# Mutating a minibinder against FlbD

The target was the flagellar protein FlbD from Acidaminobacter, or possibly one domain of it.

Target sequence: MIQLTSLKGDAFYLNEILIYRIDQIPDTMITLTDGNKLRVSETPDVVVEKIRDYQKSIGAIFRVIRGEQAP

Starting minibinder: SSEKEFKKAMKEFNRAYVELIRRLAKKEGKSGRKVRAKYDKDGNVLYIQVTGKELVDAVDREHDKLAKEVEKEGISSPKEAAKALKRLAKEID

The two are predicted to dock like this:
Amino acid sequence: MIQLTSLKGDAFYLNEILIYRIDQIPDTMITLTDGNKLRVSETPDVVVEKIRDYQKSIGAIFRVIRGEQAP
Amino acid sequence: SSEKEFKKAMKEFNRAYVELIRRLAKKEGKSGRKVRAKYDKDGNVLYIQVTGKELVDAVDREHDKLAKEVEKEGISSPKEAAKALKRLAKEID
Repeated sequence: MIQLTSLKGDAFYLNEILIYRIDQIPDTMITLTDGNKLRVSETPDVVVEKIRDYQKSIGAIFRVIRGEQAP
Repeated sequence: SSEKEFKKAMKEFNRAYVELIRRLAKKEGKSGRKVRAKYDKDGNVLYIQVTGKELVDAVDREHDKLAKEVEKEGISSPKEAAKALKRLAKEID
């Protein structure tokens, strides 16, 4: 999981594998694969950097097989 | 080996992560109001809200311990990582 910050300043830990898309409207909005939406104070670039850094460490052992996810 | 086994192992790991955070919160005497875990309809952990800098700092320390163990022990499977995380959770008490 990656640590992100709510608009109120509270920390939360997001299951990054479940991220469907990241938008900026104008706050960063993360849409999860089940349709849930989260707003975060980090910019989209910072969110992507955190995902990349996590996937280089612990996250590498949890890589999702793409072919089984795509409808 | 299969995507089904991977998803099960990932669910087990992320639920163990929730348990670790809840044990840290209990040790501080602030369990129910400081930790909110959200799940999808299939029981996958979506995210975990954590309130309080001291609890966040404690979670970050346990995350670092796990990362060091993964590297040192050559942990390469979600099942092994979940066992390591459960061991860390038991050591909090």

Every structure and binding outcome here was predicted by computation, and none was measured.

## D60A

The first design replaced Asp60, in the binder's second helix, with alanine. The aspartate had hydrogen-bonded to Gln3 and Tyr13 of the target.

Predicted affinity was lower, and the starting sequence remained the working design. Ala60 made no lasting contact, and a new hydrogen bond from binder Gln49 to target Asp10 evidently did not compensate. A methyl group cannot satisfy polar partners, which probably explains the loss.

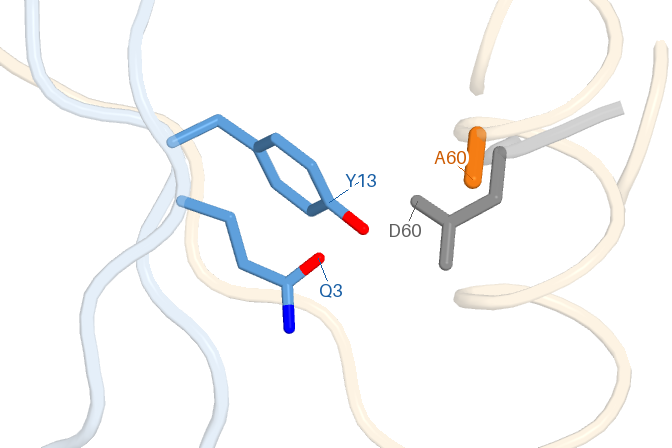
D60A beside target Gln3 and Tyr13, with the old side chain gray, the new one orange and target residues blue. Each close-up shows one of several predicted models, with close polar atoms joined by dashes; the text goes by what most predictions agree on, which may be fewer bonds.

## V59I

Next door, binder Val59 rested against target Tyr13, and this design lengthened it to isoleucine.

Computed binding hardly moved, so valine stayed. Ile59 met the same ring, and its extra carbon apparently found nothing more to cover.

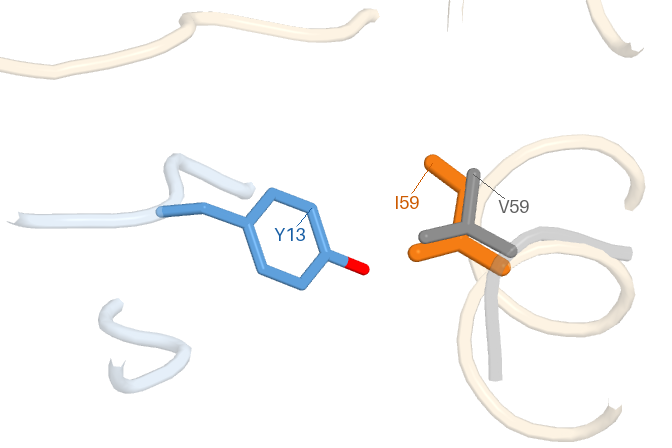
V59I next to the target's Tyr13.

## F13K and V59I

Here V59I, facing target Tyr13 as before, was paired with F13K in the binder's first helix, where Phe13 had leaned on target Phe62.

The pair was expected to hurt badly and was dropped. Lys13 hydrogen-bonded to target Tyr54 but gave up Phe62, while binder His63 and Ala67 lost contacts with the target's helix. Since V59I alone had been neutral, the lysine was the likely culprit, bringing a charge to a hydrophobic patch suited to an aromatic ring.

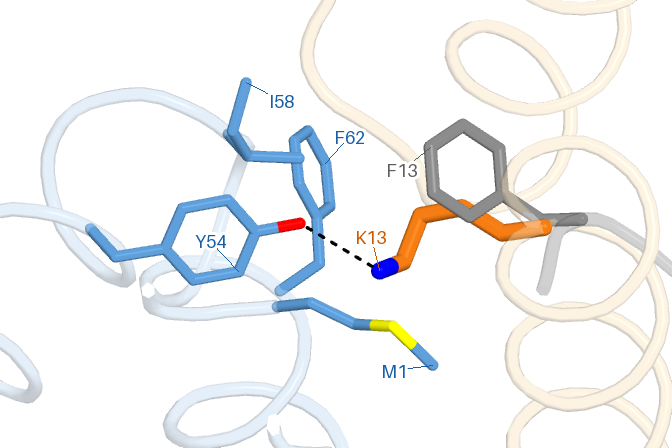
F13K with target Met1, Tyr54, Ile58 and Phe62.

## I21M

Ile21, farther along the binder's first helix, only grazed target Tyr13. It was changed to methionine.

Predicted affinity was about the same, and the mutation was not kept. The longer, flexible side chain did settle against Tyr13, but the added contact brought no evident benefit.

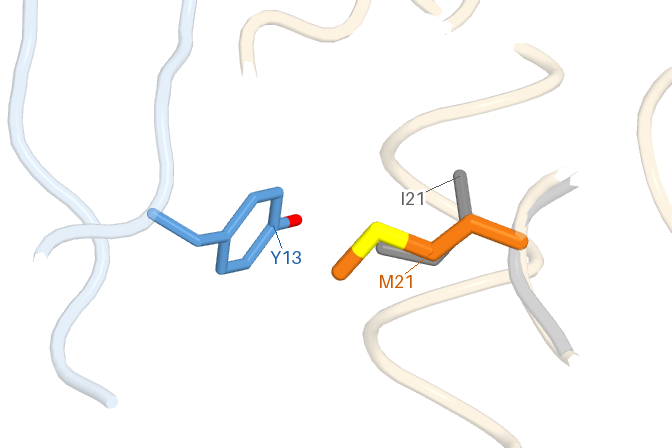
I21M near Tyr13 of the target.

## V45N

Val45 sat in the loop entering the binder's second strand, its side chain against target Met1 and its backbone hydrogen-bonded to target Asn15. This design made it asparagine.

Computed binding fell sharply, and valine was retained. The binder could no longer be placed reliably on the target, leaving no contacts to interpret. Possibly a β-branched, nonpolar residue helped hold the backbone in shape where the two proteins' strands began to pair.

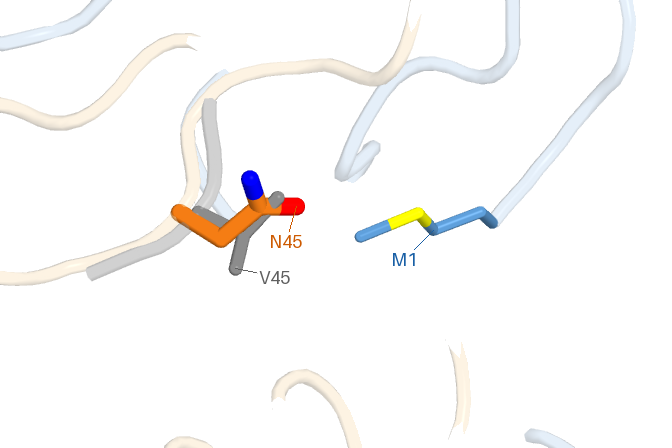
V45N alongside target Met1.

## F6L and Y17H

Two aromatic residues of the binder's first helix changed together. Phe6 had touched target Phe62, and Tyr17 had touched target Met1.

The net effect on predicted affinity was negligible, and neither mutation was adopted. Leu6 lay against target Val64 and Ile65 instead, while His17 kept Met1 and added target Tyr13. Binder Lys7 and Met10 reached target Ile65, but His63 and Ala67 lost their hold on the target's helix. Gains and losses may simply have cancelled.

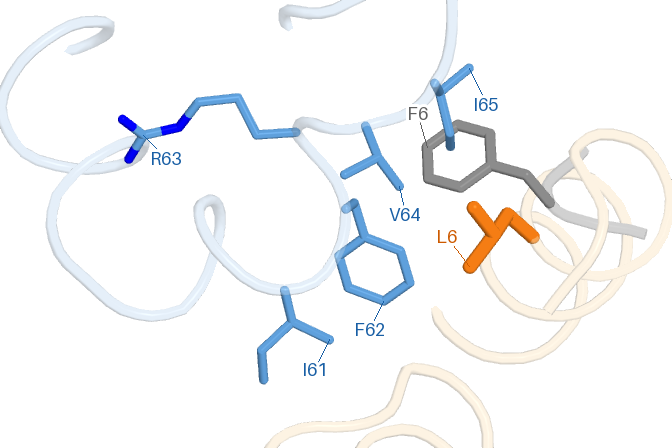
F6L beside the target stretch from Ile61 to Ile65.

## N14K and Y47M

Asn14, in the binder's first helix, touched target Met1. Tyr47, on its second strand, lay across target Phe12, Leu14 and Leu38. They became lysine and methionine, respectively.

Predicted affinity was much lower, so both were discarded. The new contacts looked respectable: Lys14 kept Met1, hydrogen-bonded to target Asn15 and formed a salt bridge with target Glu16, while Met47 retained the tyrosine's partners. However, binder Val45 lost Met1, and His63 and Ala67 lost target Ile58. Methionine may have covered the hydrophobic patch less well than a flat ring, though the two mutations could not be separated.

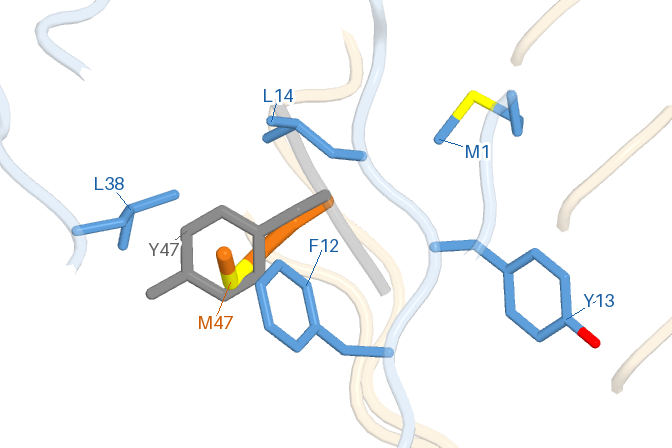
Y47M among target Met1, Phe12, Tyr13, Leu14 and Leu38.

## N14H

Binder Asn14, the neighbor of target Met1, was next changed on its own, to histidine.

Computed binding went up, and this became the working design. His14 contacted both Met1 and Asn15 of the target, although binder Val45 let go of Met1. An imidazole offers more packing surface than an amide while staying polar, which plausibly suited this partly polar site.

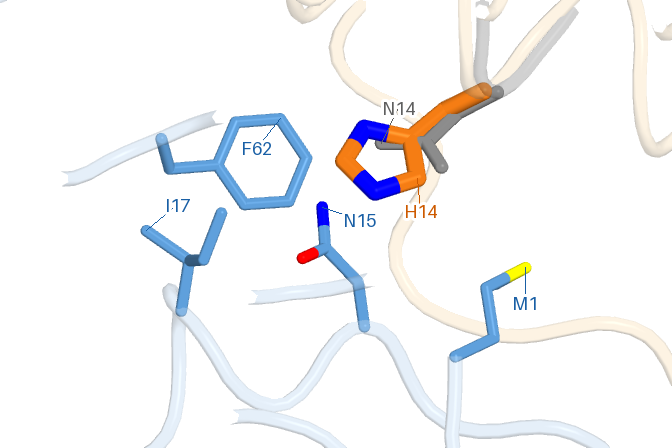
N14H with target Met1, Asn15, Ile17 and Phe62.

## D60N

This design swapped binder Asp60 for asparagine, removing the charge from the side chain that hydrogen-bonded to target Gln3 and Tyr13.

The mutation was expected neither to help nor to hurt, and aspartate stayed. Asn60 preserved the bonds to both partners. Together with the alanine result, this suggested that hydrogen bonding mattered here more than charge.

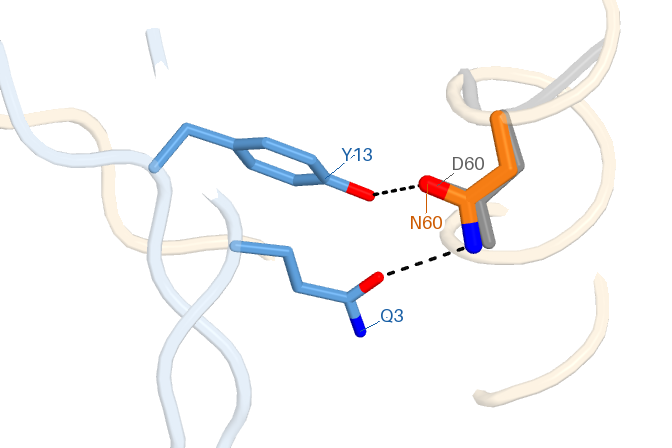
D60N facing target Gln3 and Tyr13.

## S76D

Ser76, in the loop before the binder's third helix, just brushed target Ile61. It was mutated to aspartate.

Predicted affinity was essentially unchanged, and the working design kept serine. Asp76 made only glancing contact with target Ala60 and Ile61, probably too peripheral for its charge to matter.

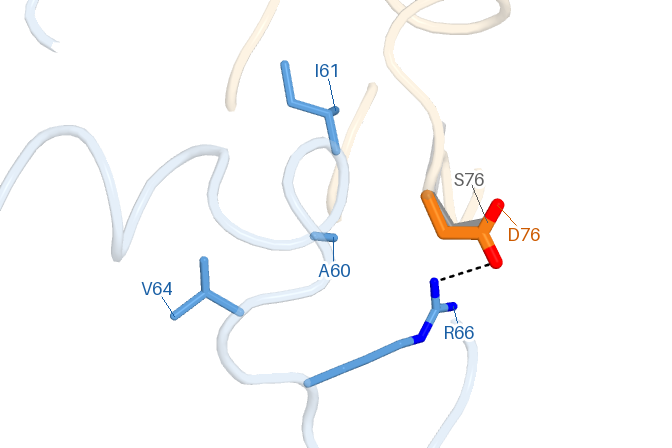
S76D near target Ala60, Ile61, Val64 and Arg66.

## I48L and P78F

Ile48, on the binder's second strand, touched target Met1 and paired through its backbone with target Tyr13. Pro78, in the third helix, met target Phe62. They were replaced by leucine and phenylalanine, respectively.

Computed binding went down, and neither was carried forward. Leu48 kept its contacts and added packing against Tyr13, while Phe78 reached target Ile17, Ile61 and Phe62. Yet binder Met10 and Phe13 lost Phe62, and Leu66 lost target Ile58. The bulky ring may have crowded out its neighbors, although the leucine could also have contributed.

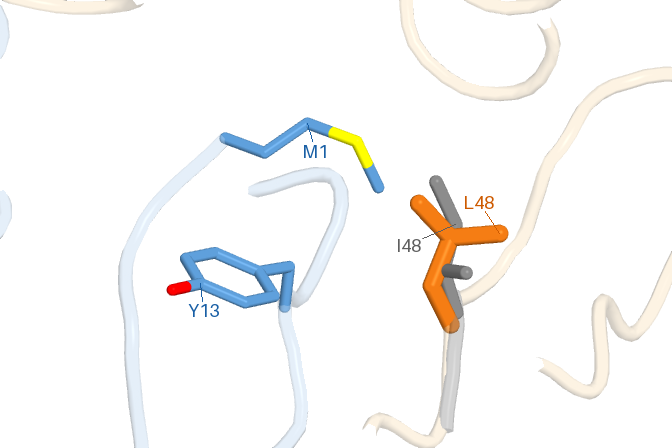
I48L with the target's Met1 and Tyr13.

## V45L

In the working design, binder Val45 retained only its backbone hydrogen bond to target Asn15. This time it became leucine.

The change was expected to hurt, so valine again remained. Leu45 kept the bond and regained target Met1, but binder His14 lost Asn15. Hydrophobicity alone was apparently not enough: both leucine and asparagine lack valine's compact, β-branched shape.

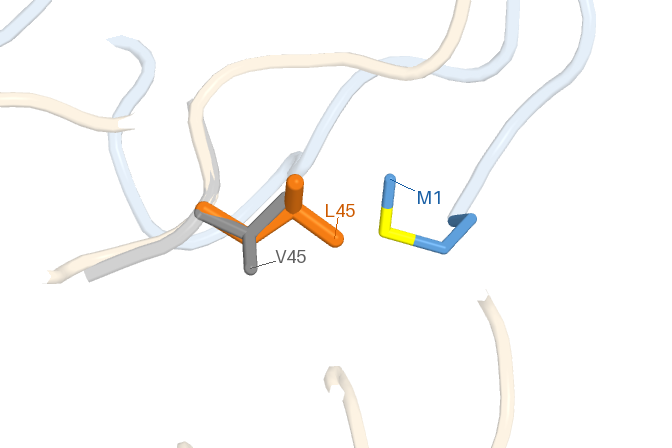
V45L close to target Met1.

## V50Y

Val50, on the binder's second strand, made a backbone hydrogen bond with target Ala11 and sat against target Tyr13. This design substituted tyrosine.

Predicted affinity dropped steeply, and the mutation was rejected. Tyr50 kept the backbone bond, hydrogen-bonded to target Gln3 and touched target Ala11, Phe12 and Tyr13, while binder Val56 lost Ala11. The added contacts did not explain the drop, but the ring may have been too large for a space that valine already filled.

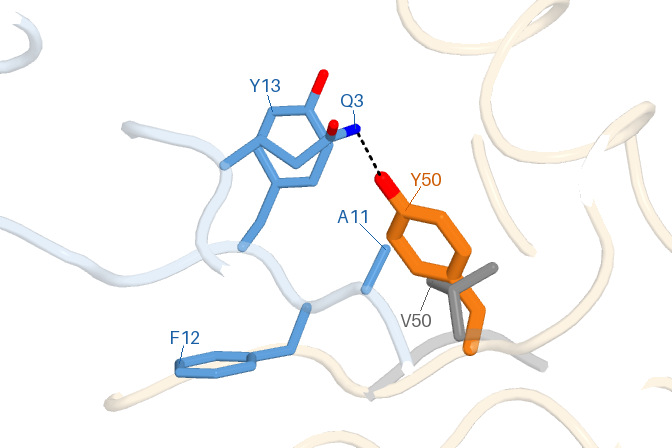
V50Y among target Gln3, Ala11, Phe12 and Tyr13.

## Y47D and I48M

Adjacent residues on the binder's second strand changed together. Tyr47 had covered target Phe12, Leu14 and Leu38, and Ile48 had touched target Met1 while pairing with the backbone of target Tyr13.

Computed binding was far weaker, and both mutations were abandoned. No trustworthy arrangement of the complex emerged. A carboxylate against a hydrophobic patch would be costly, and losing the β-branched isoleucine might have loosened the strand, but their shares of the damage were unknown.

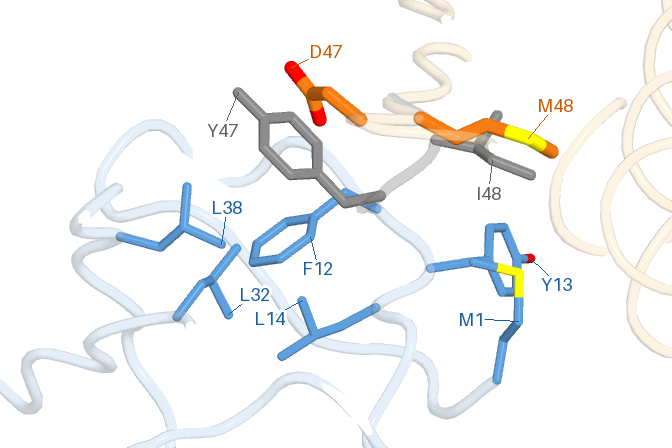
Y47D and I48M laid onto the earlier design's pose, with target Met1, Phe12, Tyr13, Leu14, Leu32 and Leu38.

## M10A and L46K

Met10, in the binder's first helix, contacted target Ile17 and Phe62. Leu46, on its second strand, paired with the backbone of target Asn15 and lay against target Leu32 and Asp34. They became alanine and lysine, respectively.

Predicted affinity was higher, and both mutations joined N14H in the working design. Ala10 kept Phe62 but released Ile17. Lys46 preserved the backbone pairing and the Leu32 contact, adding a salt bridge to Asp34 and a hydrogen bond to target Asn36. Lysine's nonpolar stem and charged tip seemed well matched to this mixed surface, though the smaller residue at position 10 may also have helped.

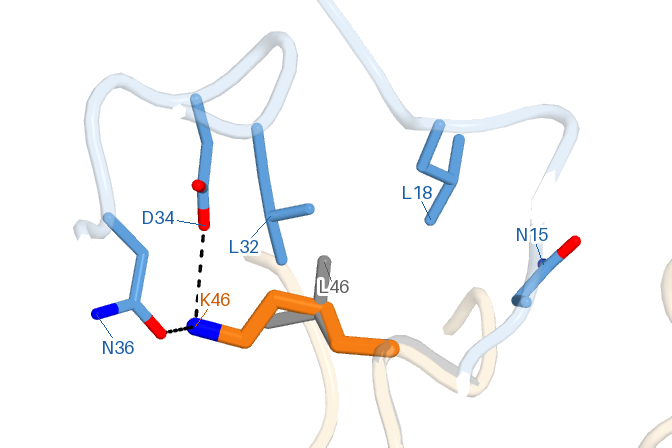
L46K with target Asn15, Leu18, Leu32, Asp34 and Asn36.

## E3L and K11R

Glu3 and Lys11, both in the binder's first helix, had no persistent contact with the target. They were changed to leucine and arginine.

Computed binding stayed roughly level, and the pair was left out. Neither new side chain engaged the target, which probably explains the indifference. Elsewhere, binder Lys46 picked up target Leu18 and binder Phe6 lost target Ile65.

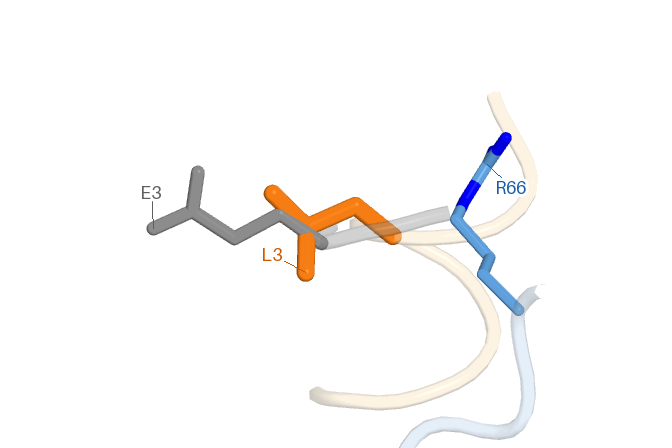
E3L shown with the target's Arg66.

## Y47W

Binder Tyr47, lying over target Phe12, Leu14 and Leu38, was enlarged to tryptophan.

Predicted affinity declined, and tyrosine was kept. Trp47 touched the same residues, and binder Phe6 and Lys46 even gained target Arg63 and Leu18, respectively, so the contacts gave no clear explanation. Every design that replaced Tyr47 had fared worse, suggesting that its size and shape fitted the patch closely.

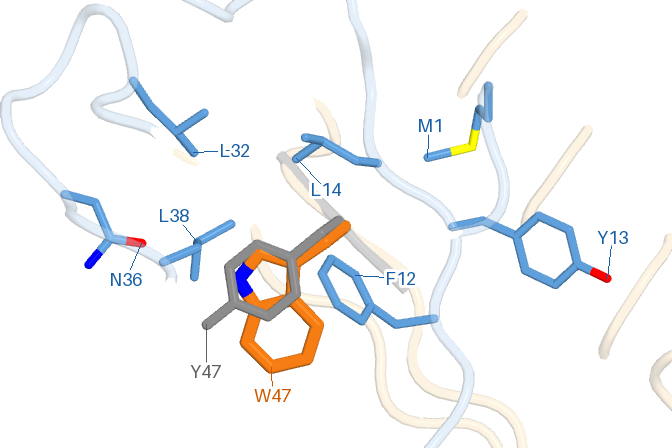
Y47W surrounded by target Met1, Phe12, Tyr13, Leu14, Leu32, Asn36 and Leu38.

## The final design

The best design carried M10A, N14H and L46K. Its predicted affinity was much higher than the starting binder's, and its interface was modelled with confidence.

Final sequence: SSEKEFKKAAKEFHRAYVELIRRLAKKEGKSGRKVRAKYDKDGNVKYIQVTGKELVDAVDREHDKLAKEVEKEGISSPKEAAKALKRLAKEID

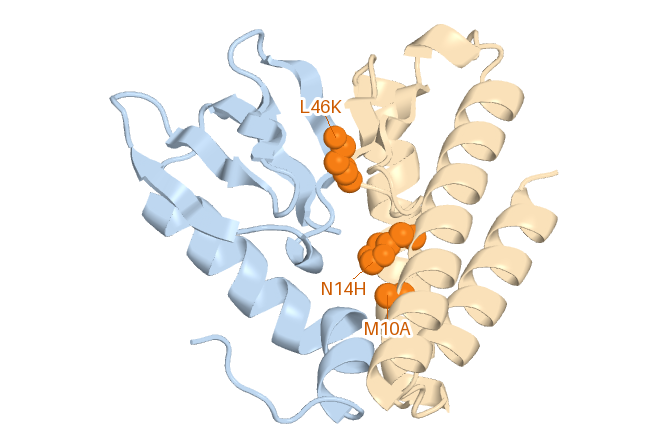
The final complex, with the target pale blue, the binder pale orange and side chains that differ from the start as orange spheres.

## What FlbD wants from a binder

The predictions favored a binder strand paired with the target's backbone at Ala11, Tyr13 and Asn15. Along that binder segment they preferred compact valines at 45 and 50, and tyrosine at 47 over target Phe12, Leu14 and Leu38. Isoleucine remained at 48, though it was never varied alone. Lysine at 46, introduced together with alanine at 10, complemented target Asp34 and Asn36.

The other main surface was the hydrophobic helical face formed by target Ile58, Ile61 and Phe62, covered by binder Phe13 with support from Phe6, His63, Leu66, Ala67 and Pro78. The models also favored histidine at binder position 14, beside target Met1 and Asn15, and a hydrogen-bonding side chain, charged or neutral, at 60 near target Gln3.

The predictions argued against placing charges on the hydrophobic patches, removing the polar group at 60, and adding bulk at 45, 47 or 50. Extra contacts alone were a poor guide, since several designs gained them while computed binding fell.